# Fitting a minibinder to the helical face of a sensor histidine kinase

An exposed helical surface poses a double problem: a partner must cover its nonpolar groups while accommodating the charges around them. In this sensor histidine kinase from Actinomycetes, the site was a strip of glycine, alanine, valine and methionine, bordered by acidic and basic side chains.

Target sequence: MRSLVDRFFLCPSSTETLERRVETLTRSREAAVDHSAAELRRLERDLHDGTQARLVAVSMSLGMAEELFEQDPDAARRTVSEARAATSAAIADLRSVVRGIHPPVLADRGLDGAIRALALDMAVPVEVVGTLAGRPPAPVESAVYFAVAECLANSAKHAAHSQSWVELGHDGAVLRVVVGDDGRGGADVDAGTGMRGVMRRLGAFDGTMSVSSPDGGPTIVTLEVPCRLSDSSSPRTTPSSAPA

Starting sequence of the 93-residue binder: ERRFKFAWDLLKRYFEMFKDRFPGFEDKLEELMKAKPKNPEEMKEVAEELVEFMIKSLEKKIEKADGDSGYKKESYRELMSVLRQYLELLRRQ

All structures were modeled, so every effect on binding is a prediction, not a measurement. Each trial made one or two swaps in the parent, the best design up to that point. The binder met the target mainly through its helices 1 and 4.

## Trial 1: Q to K at position 85

Binder Q85, on helix 4, rested against target M64. The swap to lysine was predicted to strengthen binding and was carried forward. K85 kept that contact and added a salt bridge to target E82, although binder R21 lost a hydrogen bond to target H48. Lysine probably suited this border because its hydrocarbon stem could lie against methionine while its charged tip reached a carboxylate.

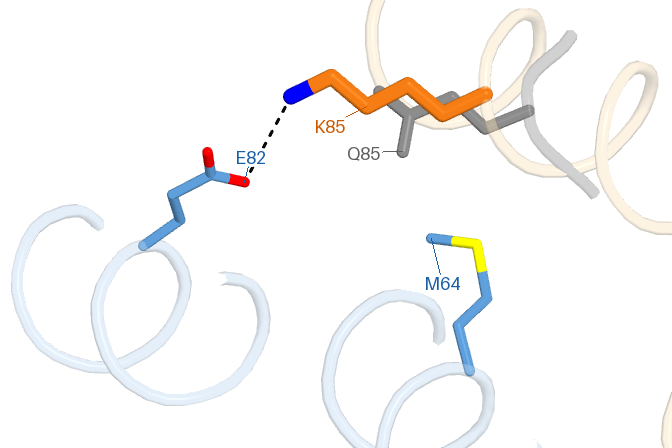
Q to K at position 85, with the old side chain gray, the new one orange, and target M64 and E82 blue. In every panel, a dashed line is a polar contact in that particular model; some don't hold up in repeat predictions, and the text doesn't count them.

## Trial 2: V to Y at position 82

Binder V82 sat against target A57. With tyrosine there, predicted binding was far weaker, and the parent was retained. The variant could not be placed reliably on the target, so its contacts were unknown. A large ring may not have fitted where the helices approached closely.

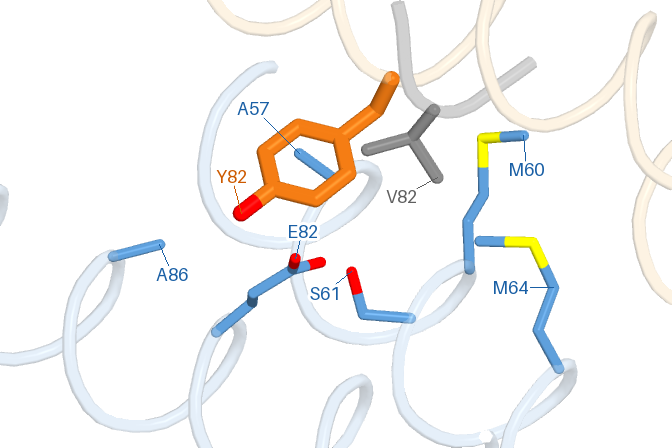
V to Y at position 82, among target A57, M60, S61 and M64.

## Trial 3: E to K at position 78

Binder E78 only grazed target A86 in the parent, though it had paired with target R54 in the starting design. Reversing its charge was predicted to be very harmful, and the swap was dropped. No dependable complex emerged, but repulsion between the lysine and target R54 was a plausible cause.

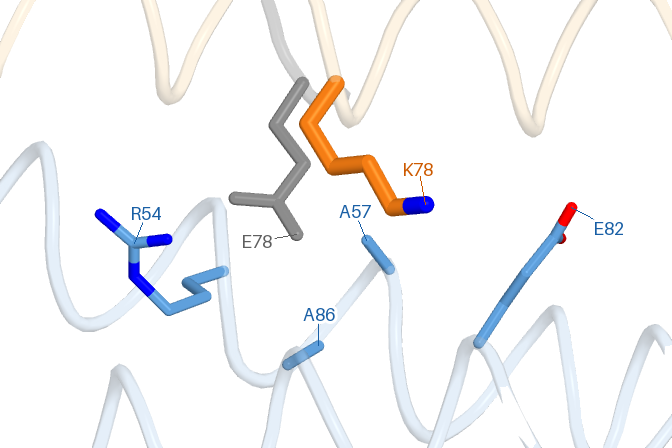
E to K at position 78, near target R54, A57, E82 and A86.

## Trial 4: F to W at position 6 and L to P at position 79

Binder F6, on helix 1, lay against target G63 and E67, while binder L79 covered target A53, V56 and A57. Together the swaps were predicted to weaken binding greatly, and neither was kept. The model gave no trustworthy arrangement of the partners. Proline lacks a backbone amide hydrogen and probably disturbed helix 4, though the bulkier tryptophan may have contributed.

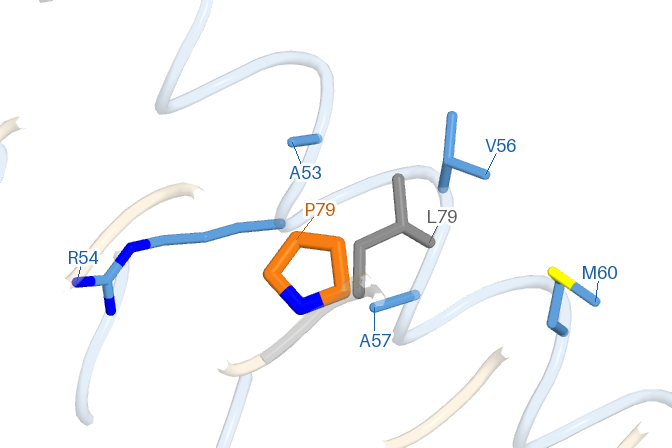
L to P at position 79, with the variant laid onto the parent's pose beside target A53, V56 and A57.

## Trial 5: R to F at position 3 and L to F at position 10

On helix 1, binder R3 touched target E67 and binder L10 touched target M60. The double variant was predicted to bind more tightly and became the parent. F3 reached target E67, L68 and Q71, and F10 spanned target V56 and M60. Elsewhere, binder Y71 and K85 lost contact with target R54 and M64, respectively. The broad rings likely buried more nonpolar surface, but their separate shares were unknown.

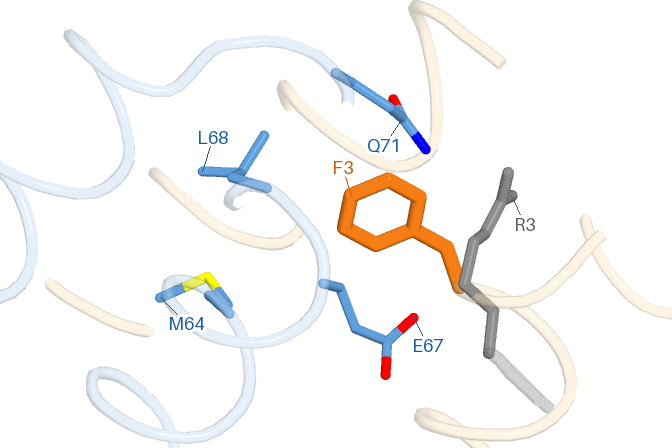
R to F at position 3, beside target M64, E67, L68 and Q71.

## Trial 6: R to L at position 21 and Y to F at position 86

Binder R21 hydrogen-bonded to target H48 and Q52 and formed a salt bridge with target D49. Binder Y86 lay over target M60 and M64. The pair of swaps was predicted to be helpful, and both were carried forward. L21 traded the polar network for contact with target A53, F86 kept both methionines, and binder F6 gained target M64. Polar groups must shed water to enter an interface, so the arginine or the hydroxyl may have cost more than it returned.

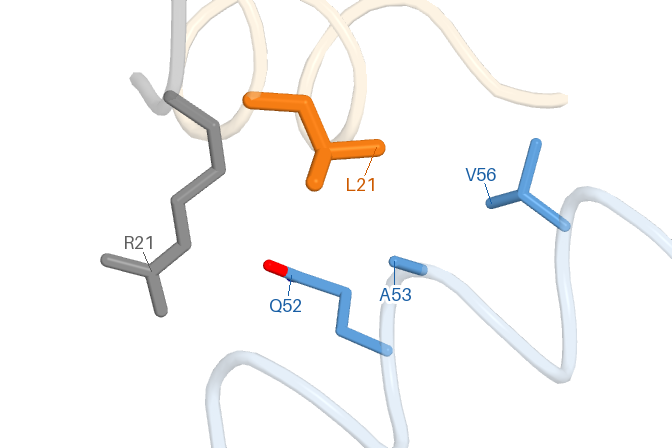
R to L at position 21, with the old binder laid onto the new pose near target Q52, A53 and V56.

## Trial 7: F to L at position 10 and R to E at position 77

Binder F10 now covered target V56, S59 and M60, whereas binder R77 had no lasting target contact. Predicted binding was weaker after these swaps, so the parent stood. L10 reached only target M60, binder E74 sat near the like-charged target D93, and binder D68 lost its salt bridge to target R42. Reduced coverage, less favorable electrostatics or both could have been responsible.

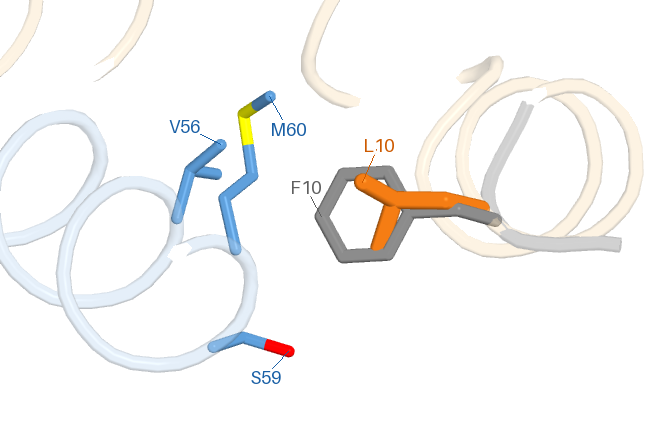
F to L at position 10, facing target V56, S59 and M60.

## Trial 8: G to N at position 67

Binder G67 lay in a loop, without a consistent partner on the target. Asparagine was predicted to be harmless but offered no gain and was not adopted. N67 also found no partner. The salt bridge from binder D68 to target R42 disappeared, suggesting that it contributed little.

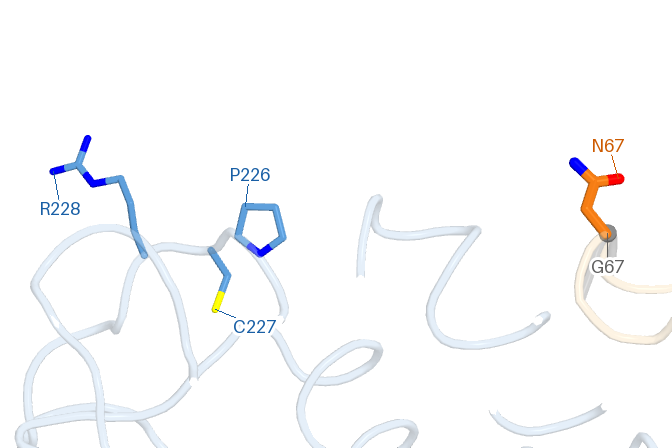
G to N at position 67, with target P226, C227 and R228.

## Trial 9: M to L at position 17 and D to G at position 68

Binder M17 touched target Q52 and V56. Binder D68 contacted target P137 and paired with target R42, close to the like-charged target E39. Predicted binding was essentially unchanged, and the parent remained. L17 preserved the methionine's contacts, while G68 made none. Leucine seemed an adequate substitute, and the aspartate's attraction and repulsion may have roughly canceled.

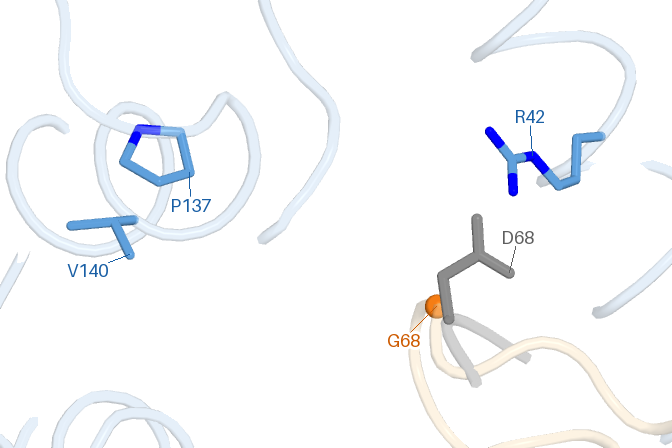
D to G at position 68, near target R42, P137 and V140.

## Trial 10: Y to H at position 14 and S to F at position 75

Binder Y14 both touched and hydrogen-bonded to target S59. Binder S75 nestled against target G50 and R54, hydrogen-bonding to the glycine backbone and to the arginine. The variant was predicted to bind much more weakly and was discarded. H14 kept only the hydrogen bond; F75 kept only the packing, and binder Y71 lost target G50. A phenyl ring probably crowded this close approach, although the histidine could also have mattered.

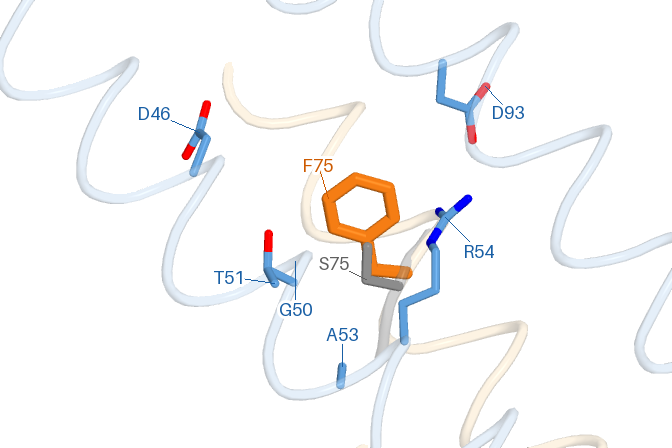
S to F at position 75, opposite target G50, T51, A53 and R54.

## Trial 11: Y to F at position 71 and S to G at position 75

Binder Y71 sat among target L47, G50, R54, D93 and V97 and hydrogen-bonded to target T51. Binder S75 bridged target G50 and R54. The swaps were predicted to be harmless, with no benefit to carry forward. F71 lost the bond to target T51 but added contact with target L94 and a backbone hydrogen bond to target R54, while G75 scarcely met the target. Neither hydroxyl appeared essential, which suggested that any penalty from F75 had come from its bulk.

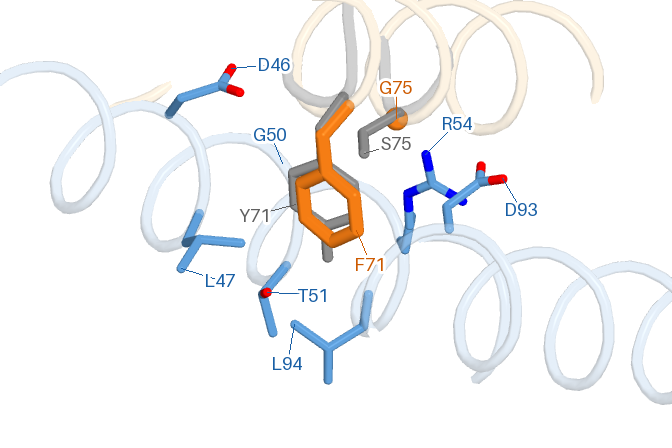
Y to F at position 71 and S to G at position 75, among target L47, G50, T51, R54, D93 and L94.

## Trial 12: K to H at position 72 and E to M at position 78

Binder K72 lay against target D46 and D49, forming a salt bridge with the former, and binder E78 touched target A86. Predicted binding fell sharply, and both swaps were rejected. H72 offered target D46 a hydrogen bond in place of the ion pair, while M78 spread over target R54, A57 and A86. Mostly neutral histidine probably matched the acidic patch poorly, though removing a negative charge near target R54 may also have hurt.

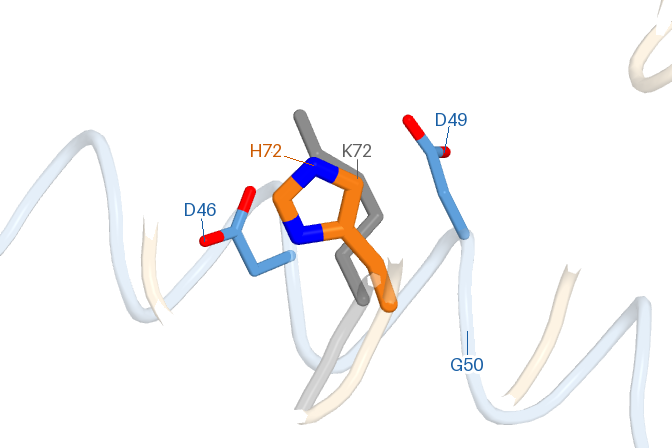
K to H at position 72, beside target D46, D49 and G50.

## Trial 13: F to R at position 6 and S to G at position 75

Binder F6 covered target G63, M64 and E67, and binder S75 hydrogen-bonded to target G50 and R54. This variant was predicted to bind about as tightly as the parent, which was kept. R6 and binder R13 formed salt bridges with target E67, which binder F3 no longer touched. Binder F10 shifted toward target G63 and M64, and G75 again made only glancing contact. New ion pairs may have offset the lost packing.

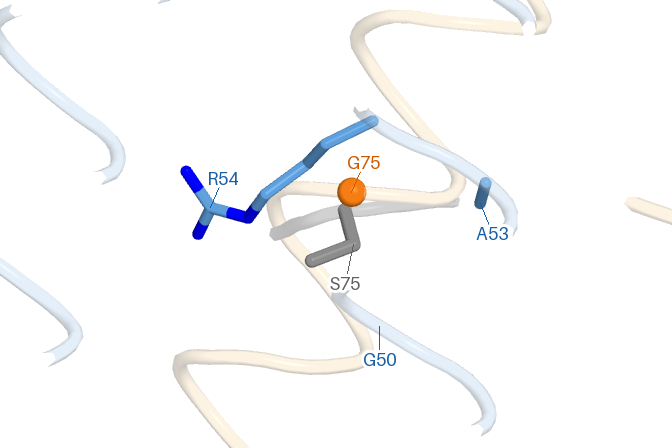
S to G at position 75, facing target G50, A53 and R54.

## Trial 14: Y to R at position 76

Binder Y76 leaned on target A53. Arginine was predicted to weaken binding, so tyrosine stayed. R76 held no persistent target contact, and new contacts from binder F3 and Y71 apparently did not compensate. The ring likely covered the alanine's methyl group better than a flexible, charged chain could.

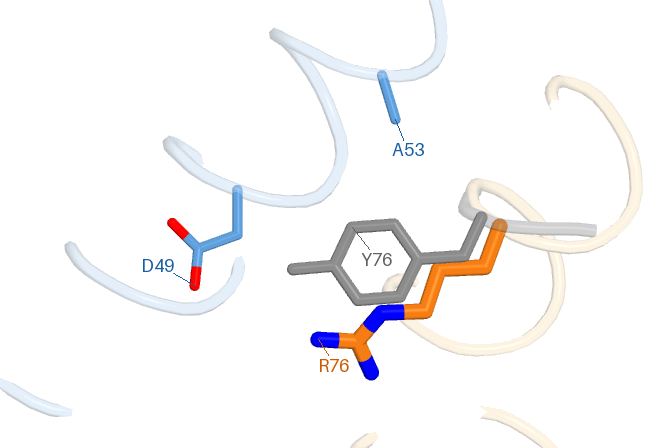
Y to R at position 76, near target D49 and A53.

## Trial 15: E to K at position 74

Binder E74 merely brushed target R54 and D93. The charge reversal was predicted to be neutral and was not retained. K74 formed a salt bridge with target D93 but also approached the positive target R54, so attraction and repulsion plausibly balanced.

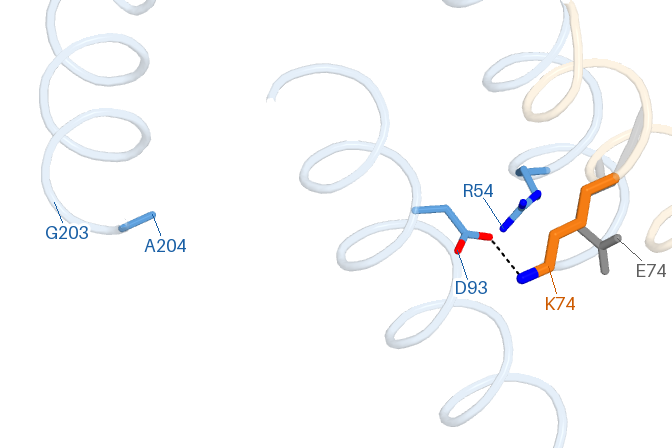
E to K at position 74, with target R54, D93, G203 and A204.

## What the target asked of a binder

The best design came from trial 6 and was predicted to bind far more tightly than the start. It carried F3, F10, L21, K85 and F86.

Final sequence: ERFFKFAWDFLKRYFEMFKDLFPGFEDKLEELMKAKPKNPEEMKEVAEELVEFMIKSLEKKIEKADGDSGYKKESYRELMSVLRKFLELLRRQ

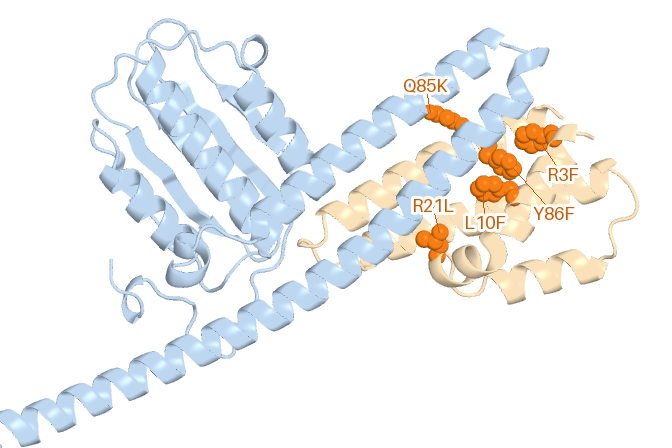
The final complex, with the target pale blue, the binder pale orange and side chains that differ from the start as orange spheres.

The predictions favored nonpolar cover along the target strip from A53 to M64 and on toward E67. The binder supplied it with rings at positions 3, 6, 10, 76 and 86 and aliphatic chains at 17, 21, 79, 82, 83 and 89, although several of these were tested only in pairs and 83 and 89 were never varied. Near target G50, the favored arrangement was a ring at binder position 71 and a small residue at 75, with hydroxyls apparently optional.

At the borders, the predictions favored complementary charges: binder K85 against target E82 and, less certainly, binder K72 against target D46, with glutamate retained at binder position 78. They argued against tyrosine at binder position 82, lysine at 78 and arginine at 76, and probably against bulk at 75 and proline at 79. Salt bridges that also brought like charges together offered no clear predicted gain.